A lysine on a helix of the target, large ribosomal subunit protein eL8, holds out its positive charge to a pair of aspartates on a nanobody. Around it, helices, strands and loops form a site of mixed polar and nonpolar character.

Target sequence: MAVYVKFEISQELEEKTAEVVANAEKIKKGANEVTKAVEKGIAKLVVIAQDVQPEEIVAHIPVICDEKGIAYSYSSTKEALGKAAGLEVPTSAIAVVAEGSADELKDLVEKLNGLKA

Starting nanobody: QVQLVETGGGLVQPGGSLRLSCTASGFTDDDYVSNWVRQAPGKGLEWLSGISDWGGFKYYADSVKGRFTISRDNAKNTLYLQMNSLQPDDTAVYFCARGEDFGIIESMDYWGQGTQVTVSS

Backbone model:
Amino acid sequence: MAVYVKFEISQELEEKTAEVVANAEKIKKGANEVTKAVEKGIAKLVVIAQDVQPEEIVAHIPVICDEKGIAYSYSSTKEALGKAAGLEVPTSAIAVVAEGSADELKDLVEKLNGLKA
Amino acid sequence: QVQLVETGGGLVQPGGSLRLSCTASGFTDDDYVSNWVRQAPGKGLEWLSGISDWGGFKYYADSVKGRFTISRDNAKNTLYLQMNSLQPDDTAVYFCARGEDFGIIESMDYWGQGTQVTVSS
Repeated sequence: MAVYVKFEISQELEEKTAEVVANAEKIKKGANEVTKAVEKGIAKLVVIAQDVQPEEIVAHIPVICDEKGIAYSYSSTKEALGKAAGLEVPTSAIAVVAEGSADELKDLVEKLNGLKA
Repeated sequence: QVQLVETGGGLVQPGGSLRLSCTASGFTDDDYVSNWVRQAPGKGLEWLSGISDWGGFKYYADSVKGRFTISRDNAKNTLYLQMNSLQPDDTAVYFCARGEDFGIIESMDYWGQGTQVTVSS
């Protein structure tokens, strides 16, 4: 498990993560824009691919999310995350800025926060 | 239009050093990160290093960590790659590229024409 992967997520949670990303009304993509969105406090959920190399590209993201109280989840690969986001290319990270379903996002965030205990 | 132009390539002996430059023009508000990528003869593209748009985050592939240093001068719209301890297997065409992410060649939207670096006795 990569250093920046702070907890394991089930296949069910990975699928729910992908659905929330796919249904989002507004996202930011890539480690740089995700970092900015977290620092500005506009990110509502962050998703990080588990196969990012070198790991330093995303290693700070869980830390700044914890500092800002922003939930984060994982995708198995950069390719899977890009596909979930509707991209034709892989991506290292995604930030959901505007959700498609408030209830789905809230449910996911509660489950993710339960894993950090 | 954004244009990227690499300079500074050439012939160098093993153990030598070169400094590559990449000058950007066609100015816009741009959140792209900058990357260096190389392609050795008969090989695919290899990502080497990336730097954030404001210069605070720098990343390196393991193959060049400790030998190469990325930097930028925003006043000159110029990206640099300082290459030290060069060896024959560093021979390649070196490109600067801009995209939304580090290390993901498929996500790089703008590319320079490349500059040839040849390491040979």

Nothing here is measured: every structure and outcome is a computed prediction. Residues are numbered sequentially along each chain, not by an antibody scheme.

At the start, binder Asp31 and Asp53 pair with that lysine, target Lys36. The binder's CDR3 reaches target Lys29 to Asn32 and the loop from Val89 to Ser92. Each mutant is built on the running best and compared with it.

## Mutant 1: S107Q

With S107Q, predicted target binding is diminished. Binder Ser107 in CDR3 only grazes target Val89, whereas the longer glutamine rests against it, and binder Trp54 gains contact with target Asn32 and Lys36. These added contacts do not explain the loss. The starting design remains the running best.

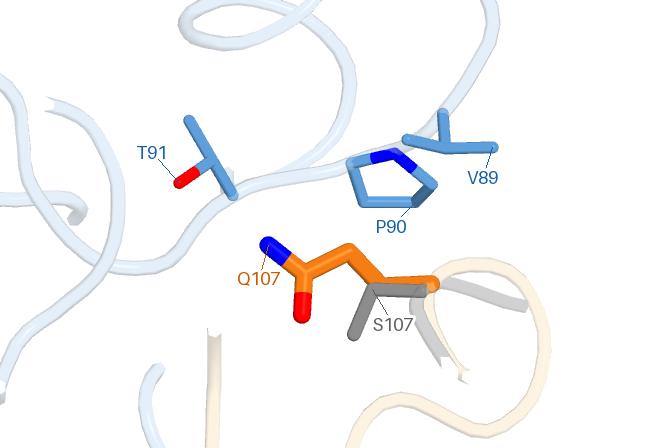
S107Q, with the old side chain in gray, the new one in orange, and target Val89, Pro90 and Thr91 in blue. These views use one predicted model apiece and draw its polar contacts as dashes; some don't hold up in repeat predictions, and the text doesn't count them.

## Mutant 2: D101S

Binding-wise, the D101S variant is predicted to be severely impaired. Binder Asp101 in CDR3 lies against target Gly30 and hydrogen-bonds to the backbone of Ala31 and Ser92, as well as the Ser92 side chain. Serine keeps only glancing contacts, and binder Lys65 loses its salt bridge to target Glu56. A short hydroxyl probably cannot replace a carboxylate that accepts several hydrogen bonds at once. Asp101 stays.

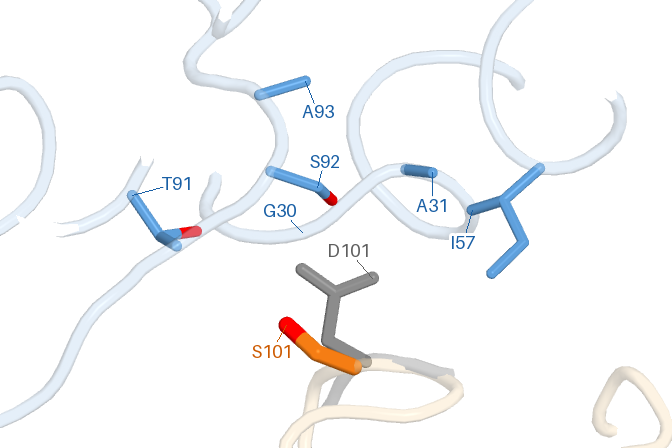
D101S beside target Gly30, Ala31, Thr91 and Ser92.

## Mutant 3: S52G/I104T

The computed affinity of S52G/I104T, set against the running best, comes out about even. CDR2 position 52 skims target Asn32 as either residue. In CDR3, Ile104 lies against target Lys78, Pro90, Thr91 and Ser92, while threonine keeps Pro90 and hydrogen-bonds to Lys78. The polar bond may offset the lost packing, though neither change is tested alone. Neither is kept.

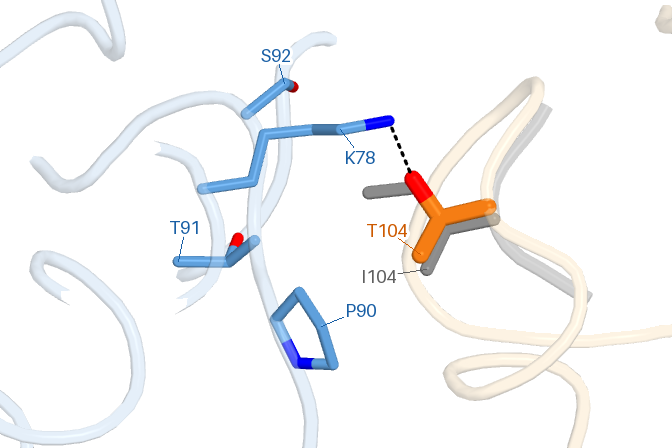
I104T with target Lys78, Pro90, Thr91 and Ser92.

## Mutant 4: W54Y/G56N

Once W54Y/G56N is made, the modelled interaction with the target is strengthened. Neither CDR2 residue has a steady contact beforehand. Now Tyr54 leans on target Lys36, and nearby binder Phe57 meets target Thr35, while Asn56 remains without a steady partner. The smaller ring may fit better along the lysine's hydrocarbon stem, or asparagine may steady the loop, so the credit belongs to the pair. This mutant becomes the running best.

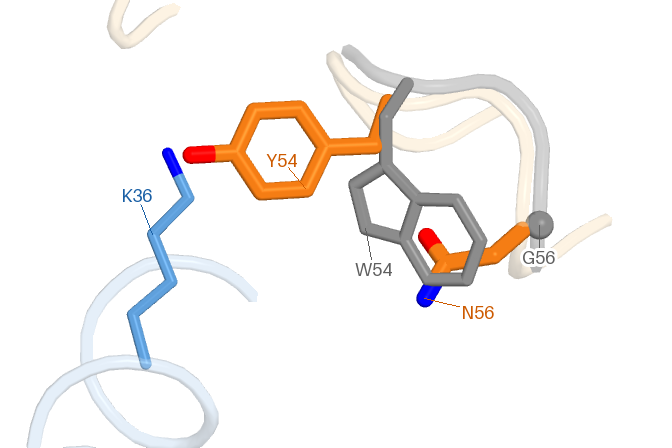
W54Y/G56N near target Lys36.

## Mutant 5: D53G

In this model, D53G appears to leave the binder far worse at binding the target. Asp53 in CDR2 hydrogen-bonds to target Asn32 and forms a salt bridge with Lys36. Glycine does neither, and binder Tyr54 and Phe57 slip off target Lys36 and Thr35. Removing a negative charge near target Glu33 apparently counts for little against these losses. Asp53 stays.

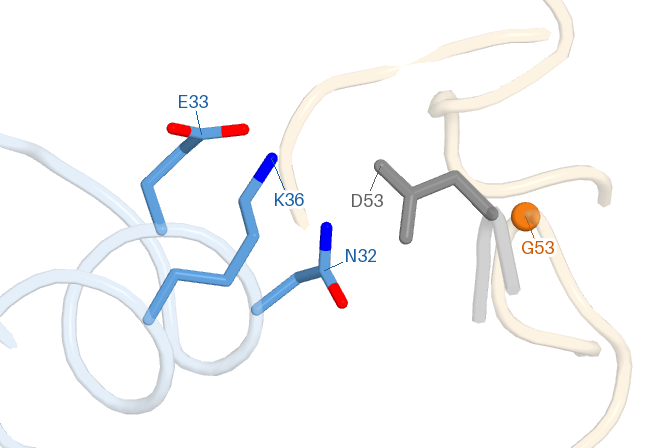
D53G with target Asn32, Glu33 and Lys36.

## Mutant 6: Y59K/F102Y

There is reason to expect that Y59K/F102Y makes binding much weaker. In the running best, Tyr59 of CDR2 covers target Glu56 and Ile57, and Phe102 of CDR3 touches target Ala31, Asn32 and Ile57. The mutant cannot be placed reliably on the target, so its contacts are unknown. A charge in place of a ring beside nonpolar Ile57 could be costly, but this pair alone cannot assign blame. It is discarded.

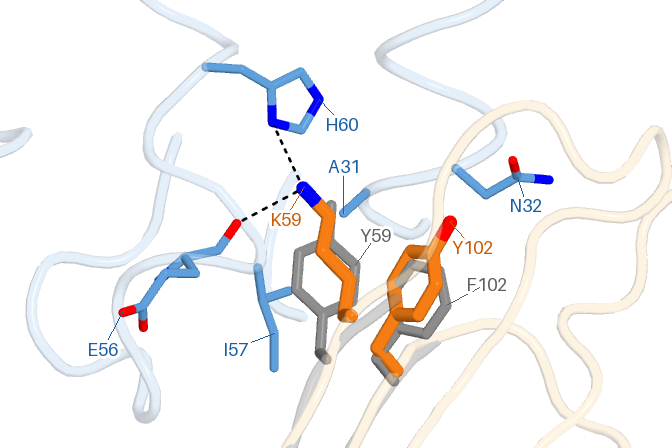
Y59K/F102Y with target Ala31, Asn32, Glu56 and Ile57.

## Mutant 7: N56G/F57Y

With N56G/F57Y, predicted target binding is diminished. In CDR2, Tyr57 keeps phenylalanine's contacts with target Thr35 and His60 and adds a hydrogen bond to Glu39, which binder Tyr54 also reaches. Position 56 has no steady contact either way, and binder Phe102 loses target Ala31. Glycine may loosen the loop, but the contacts offer no clear explanation. Both changes are dropped.

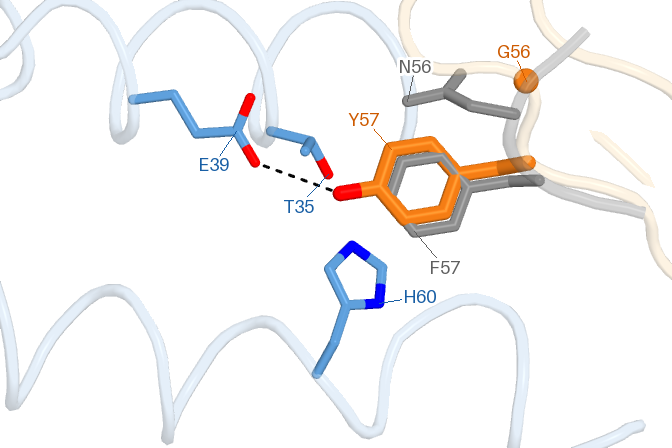
N56G/F57Y near target Thr35, Glu39 and His60.

## Mutant 8: F102Y

Binding-wise, the F102Y variant is predicted to be slightly improved. Either CDR3 ring sits against target Ala31, Asn32 and Ile57, so no new contact accounts for the gain. The result does suggest that the loss in mutant 6 comes from Y59K, alone or in combination. Tyr102 joins the running best.

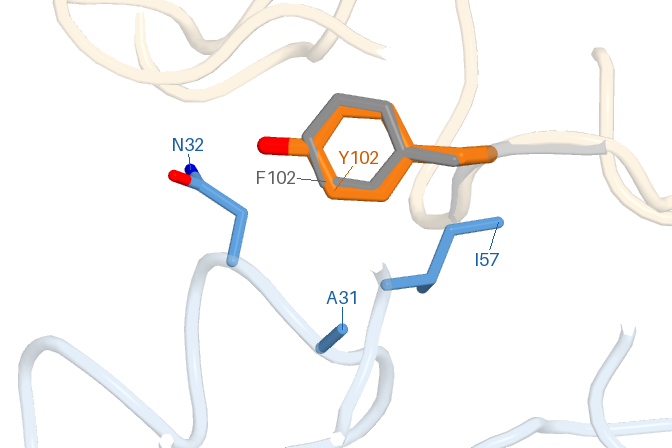
F102Y against target Ala31, Asn32 and Ile57.

## Mutant 9: Y102F/G103A

The computed affinity of Y102F/G103A comes out roughly level with the running best. Binder Phe102 keeps target Asn32 and Ile57 but loses Ala31. Next door in CDR3, Ala103 brushes target Gln53, Pro54 and Ile57, where glycine has no steady contact. Small opposing effects may cancel. The running best retains Tyr102 and Gly103.

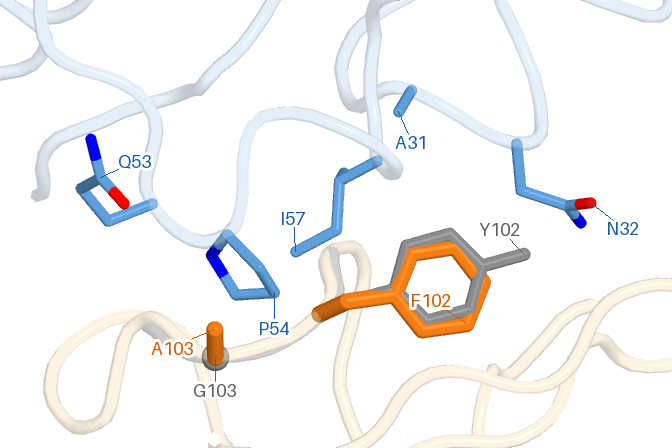
Y102F/G103A with target Ala31, Asn32, Gln53, Pro54 and Ile57.

## Mutant 10: I104F

Once I104F is made, the modelled interaction is preserved much as in the running best. Phenylalanine at this CDR3 position meets target Lys78, Pro90 and Thr91 just as isoleucine does, while binder Glu106 loses touch with target Val89. The patch seems to accept a ring without rewarding it, and Ile104 stays.

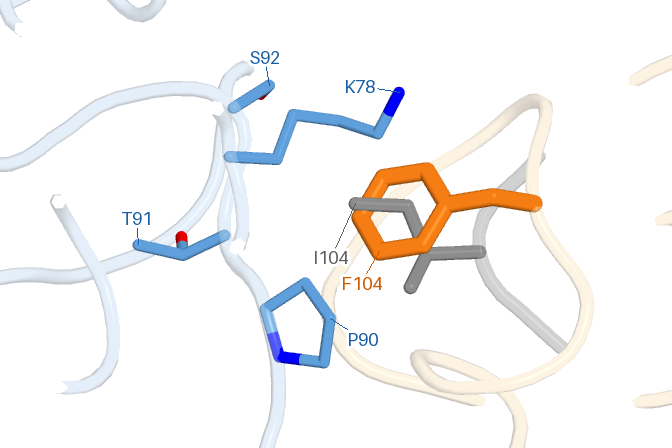
I104F beside target Lys78, Pro90, Thr91 and Ser92.

## Mutant 11: E100F

In this model, E100F appears to leave the binder better at binding the target. Glu100 in CDR3 lies along target Lys29 and forms a salt bridge with it. Phenylalanine gives up the charge pair but keeps the lysine contact and spreads across target Gly30, Val89 and Thr91. Binder Asp53 also no longer sits close to the like charge of target Glu33. Burying this surface under a ring is plausibly worth more than a salt bridge that competes with water. Phe100 is carried forward.

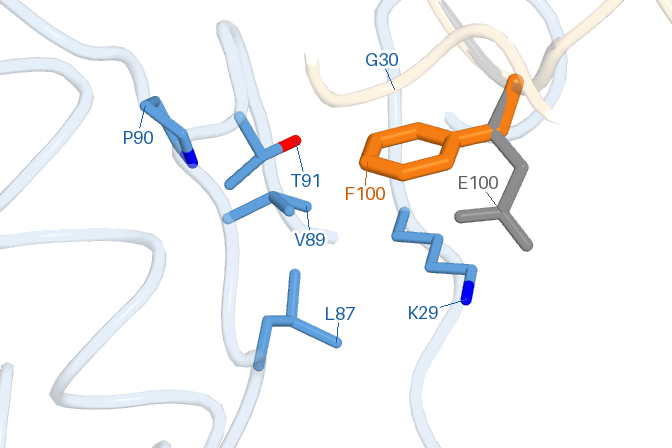
E100F among target Lys29, Gly30, Val89 and Thr91.

## Mutant 12: S52G/D53G

There is reason to expect that S52G/D53G makes binding weaker. CDR2 position 52 still only skims target Asn32, while Gly53 forfeits the hydrogen bond to Asn32 and the salt bridge to Lys36. Binder Asp31 loses its own bridge to that lysine. New hydrogen bonds, from the binder's Asp30 backbone to target Lys36 and from binder Tyr102 to target Asn32, may soften the loss. Mutant 5 points to D53G as the likely cause. Neither change is kept.

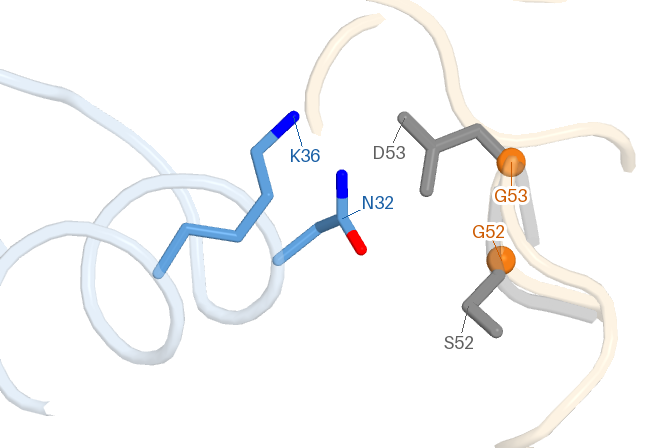
S52G/D53G near target Asn32 and Lys36.

## Mutant 13: D101L

With D101L, predicted target binding is sharply diminished. Leucine resembles aspartate in shape, but its side chain cannot make this CDR3 position's hydrogen bonds to target Ala31 and Ser92. No dependable bound arrangement emerges, so new contacts cannot be read. Together with D101S, this suggests a need for the carboxylate itself. Asp101 stays.

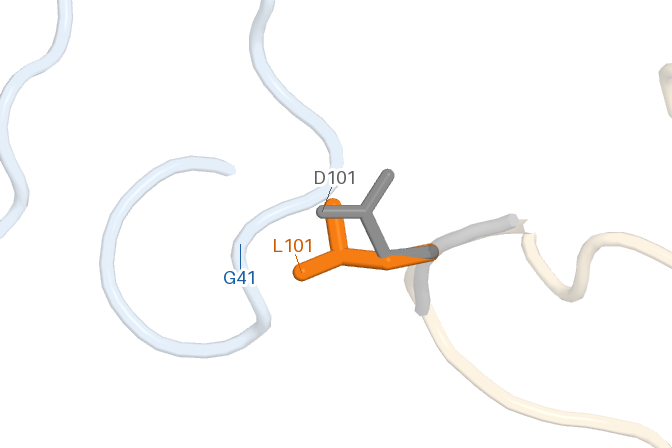
D101L, with the old binder laid onto the new pose and target Gly41 drawn.

## Mutant 14: I104W

Binding-wise, the I104W variant is predicted to be impaired. Tryptophan keeps this CDR3 position's contacts with target Lys78, Pro90, Thr91 and Ser92 and adds a hydrogen bond to the Pro90 backbone. Elsewhere, binder Asp31 loses its bridge to target Lys36, binder Glu106 leaves Pro90, and binder Asp53 nears the like-charged target Glu33. Since threonine and phenylalanine are tolerated, the bulkier indole may be shifting the whole binder. The change is dropped.

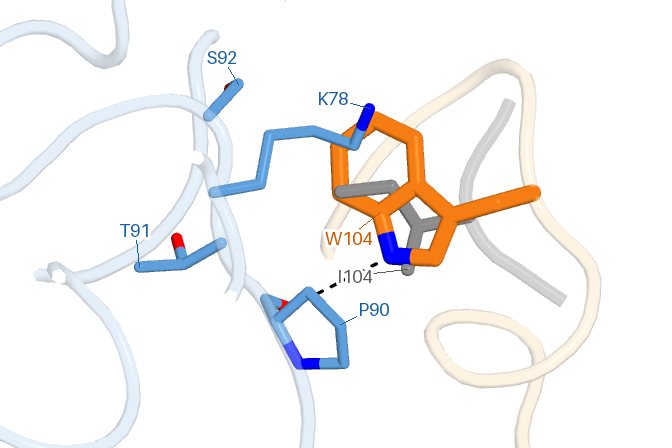
I104W against target Lys78, Pro90, Thr91 and Ser92.

## Mutant 15: S52M/Y59M

The computed affinity of S52M/Y59M, set against the running best, comes out behind. In CDR2, Met52 reaches target Ala31 and His60, where serine only grazes Asn32, and Met59 keeps tyrosine's contacts with target Glu56 and Ile57. However, binder Asp53 and Tyr54 lose their hold on target Lys36, which gains binder Asp30 as a partner, and binder Tyr102 leaves target Ala31. Met52 may crowd its neighbours, though the changes cannot be separated. Neither is kept.

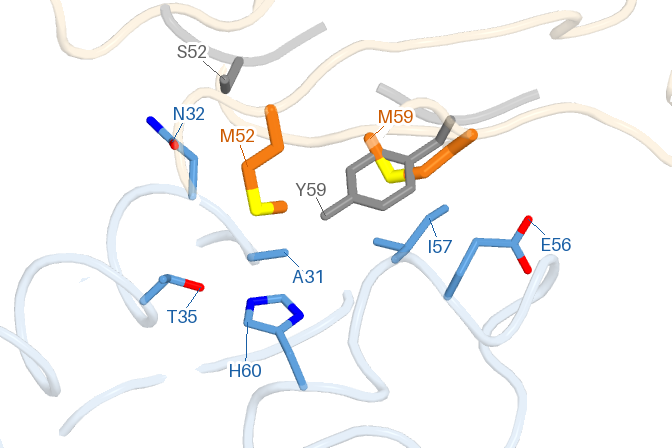
S52M/Y59M with target Ala31, Asn32, Glu56, Ile57 and His60.

## The overall best and what the target wants

The overall best carries W54Y/G56N/E100F/F102Y. It is predicted to bind far better than the start, with a confidently modelled interface.

Final sequence: QVQLVETGGGLVQPGGSLRLSCTASGFTDDDYVSNWVRQAPGKGLEWLSGISDYGNFKYYADSVKGRFTISRDNAKNTLYLQMNSLQPDDTAVYFCARGFDYGIIESMDYWGQGTQVTVSS

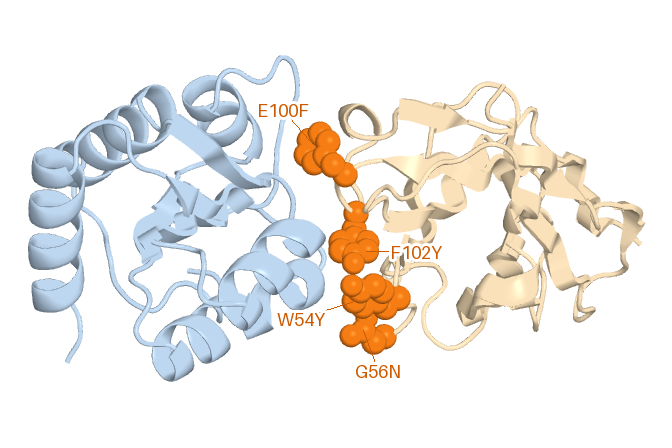
The final complex, with the target in pale blue, the binder in pale orange and the side chains that differ from the start as orange spheres.

The predictions favor a binder anchored by aspartates: Asp101 bonding to target Ala31 and Ser92, and Asp53 engaging target Asn32 and Lys36. Around them they favor rings: binder Phe100 over target Lys29, Gly30, Val89 and Thr91, and binder Tyr59 and Tyr102 against target Ile57, although Tyr59 is only ever changed as part of a pair. Binder Tyr54 and Asn56 are favored together, with Tyr54 on target Lys36 and binder Phe57 on target Thr35. Binder position 104 is more permissive, accepting isoleucine, phenylalanine or, alongside S52G, threonine.

The predictions disfavor replacing either anchoring aspartate, placing tryptophan at binder position 104 or glutamine at 107, and making the pairs Y59K/F102Y, N56G/F57Y or S52M/Y59M. An added contact does not by itself bring a predicted gain, so each change is best judged by what happens across the whole interface.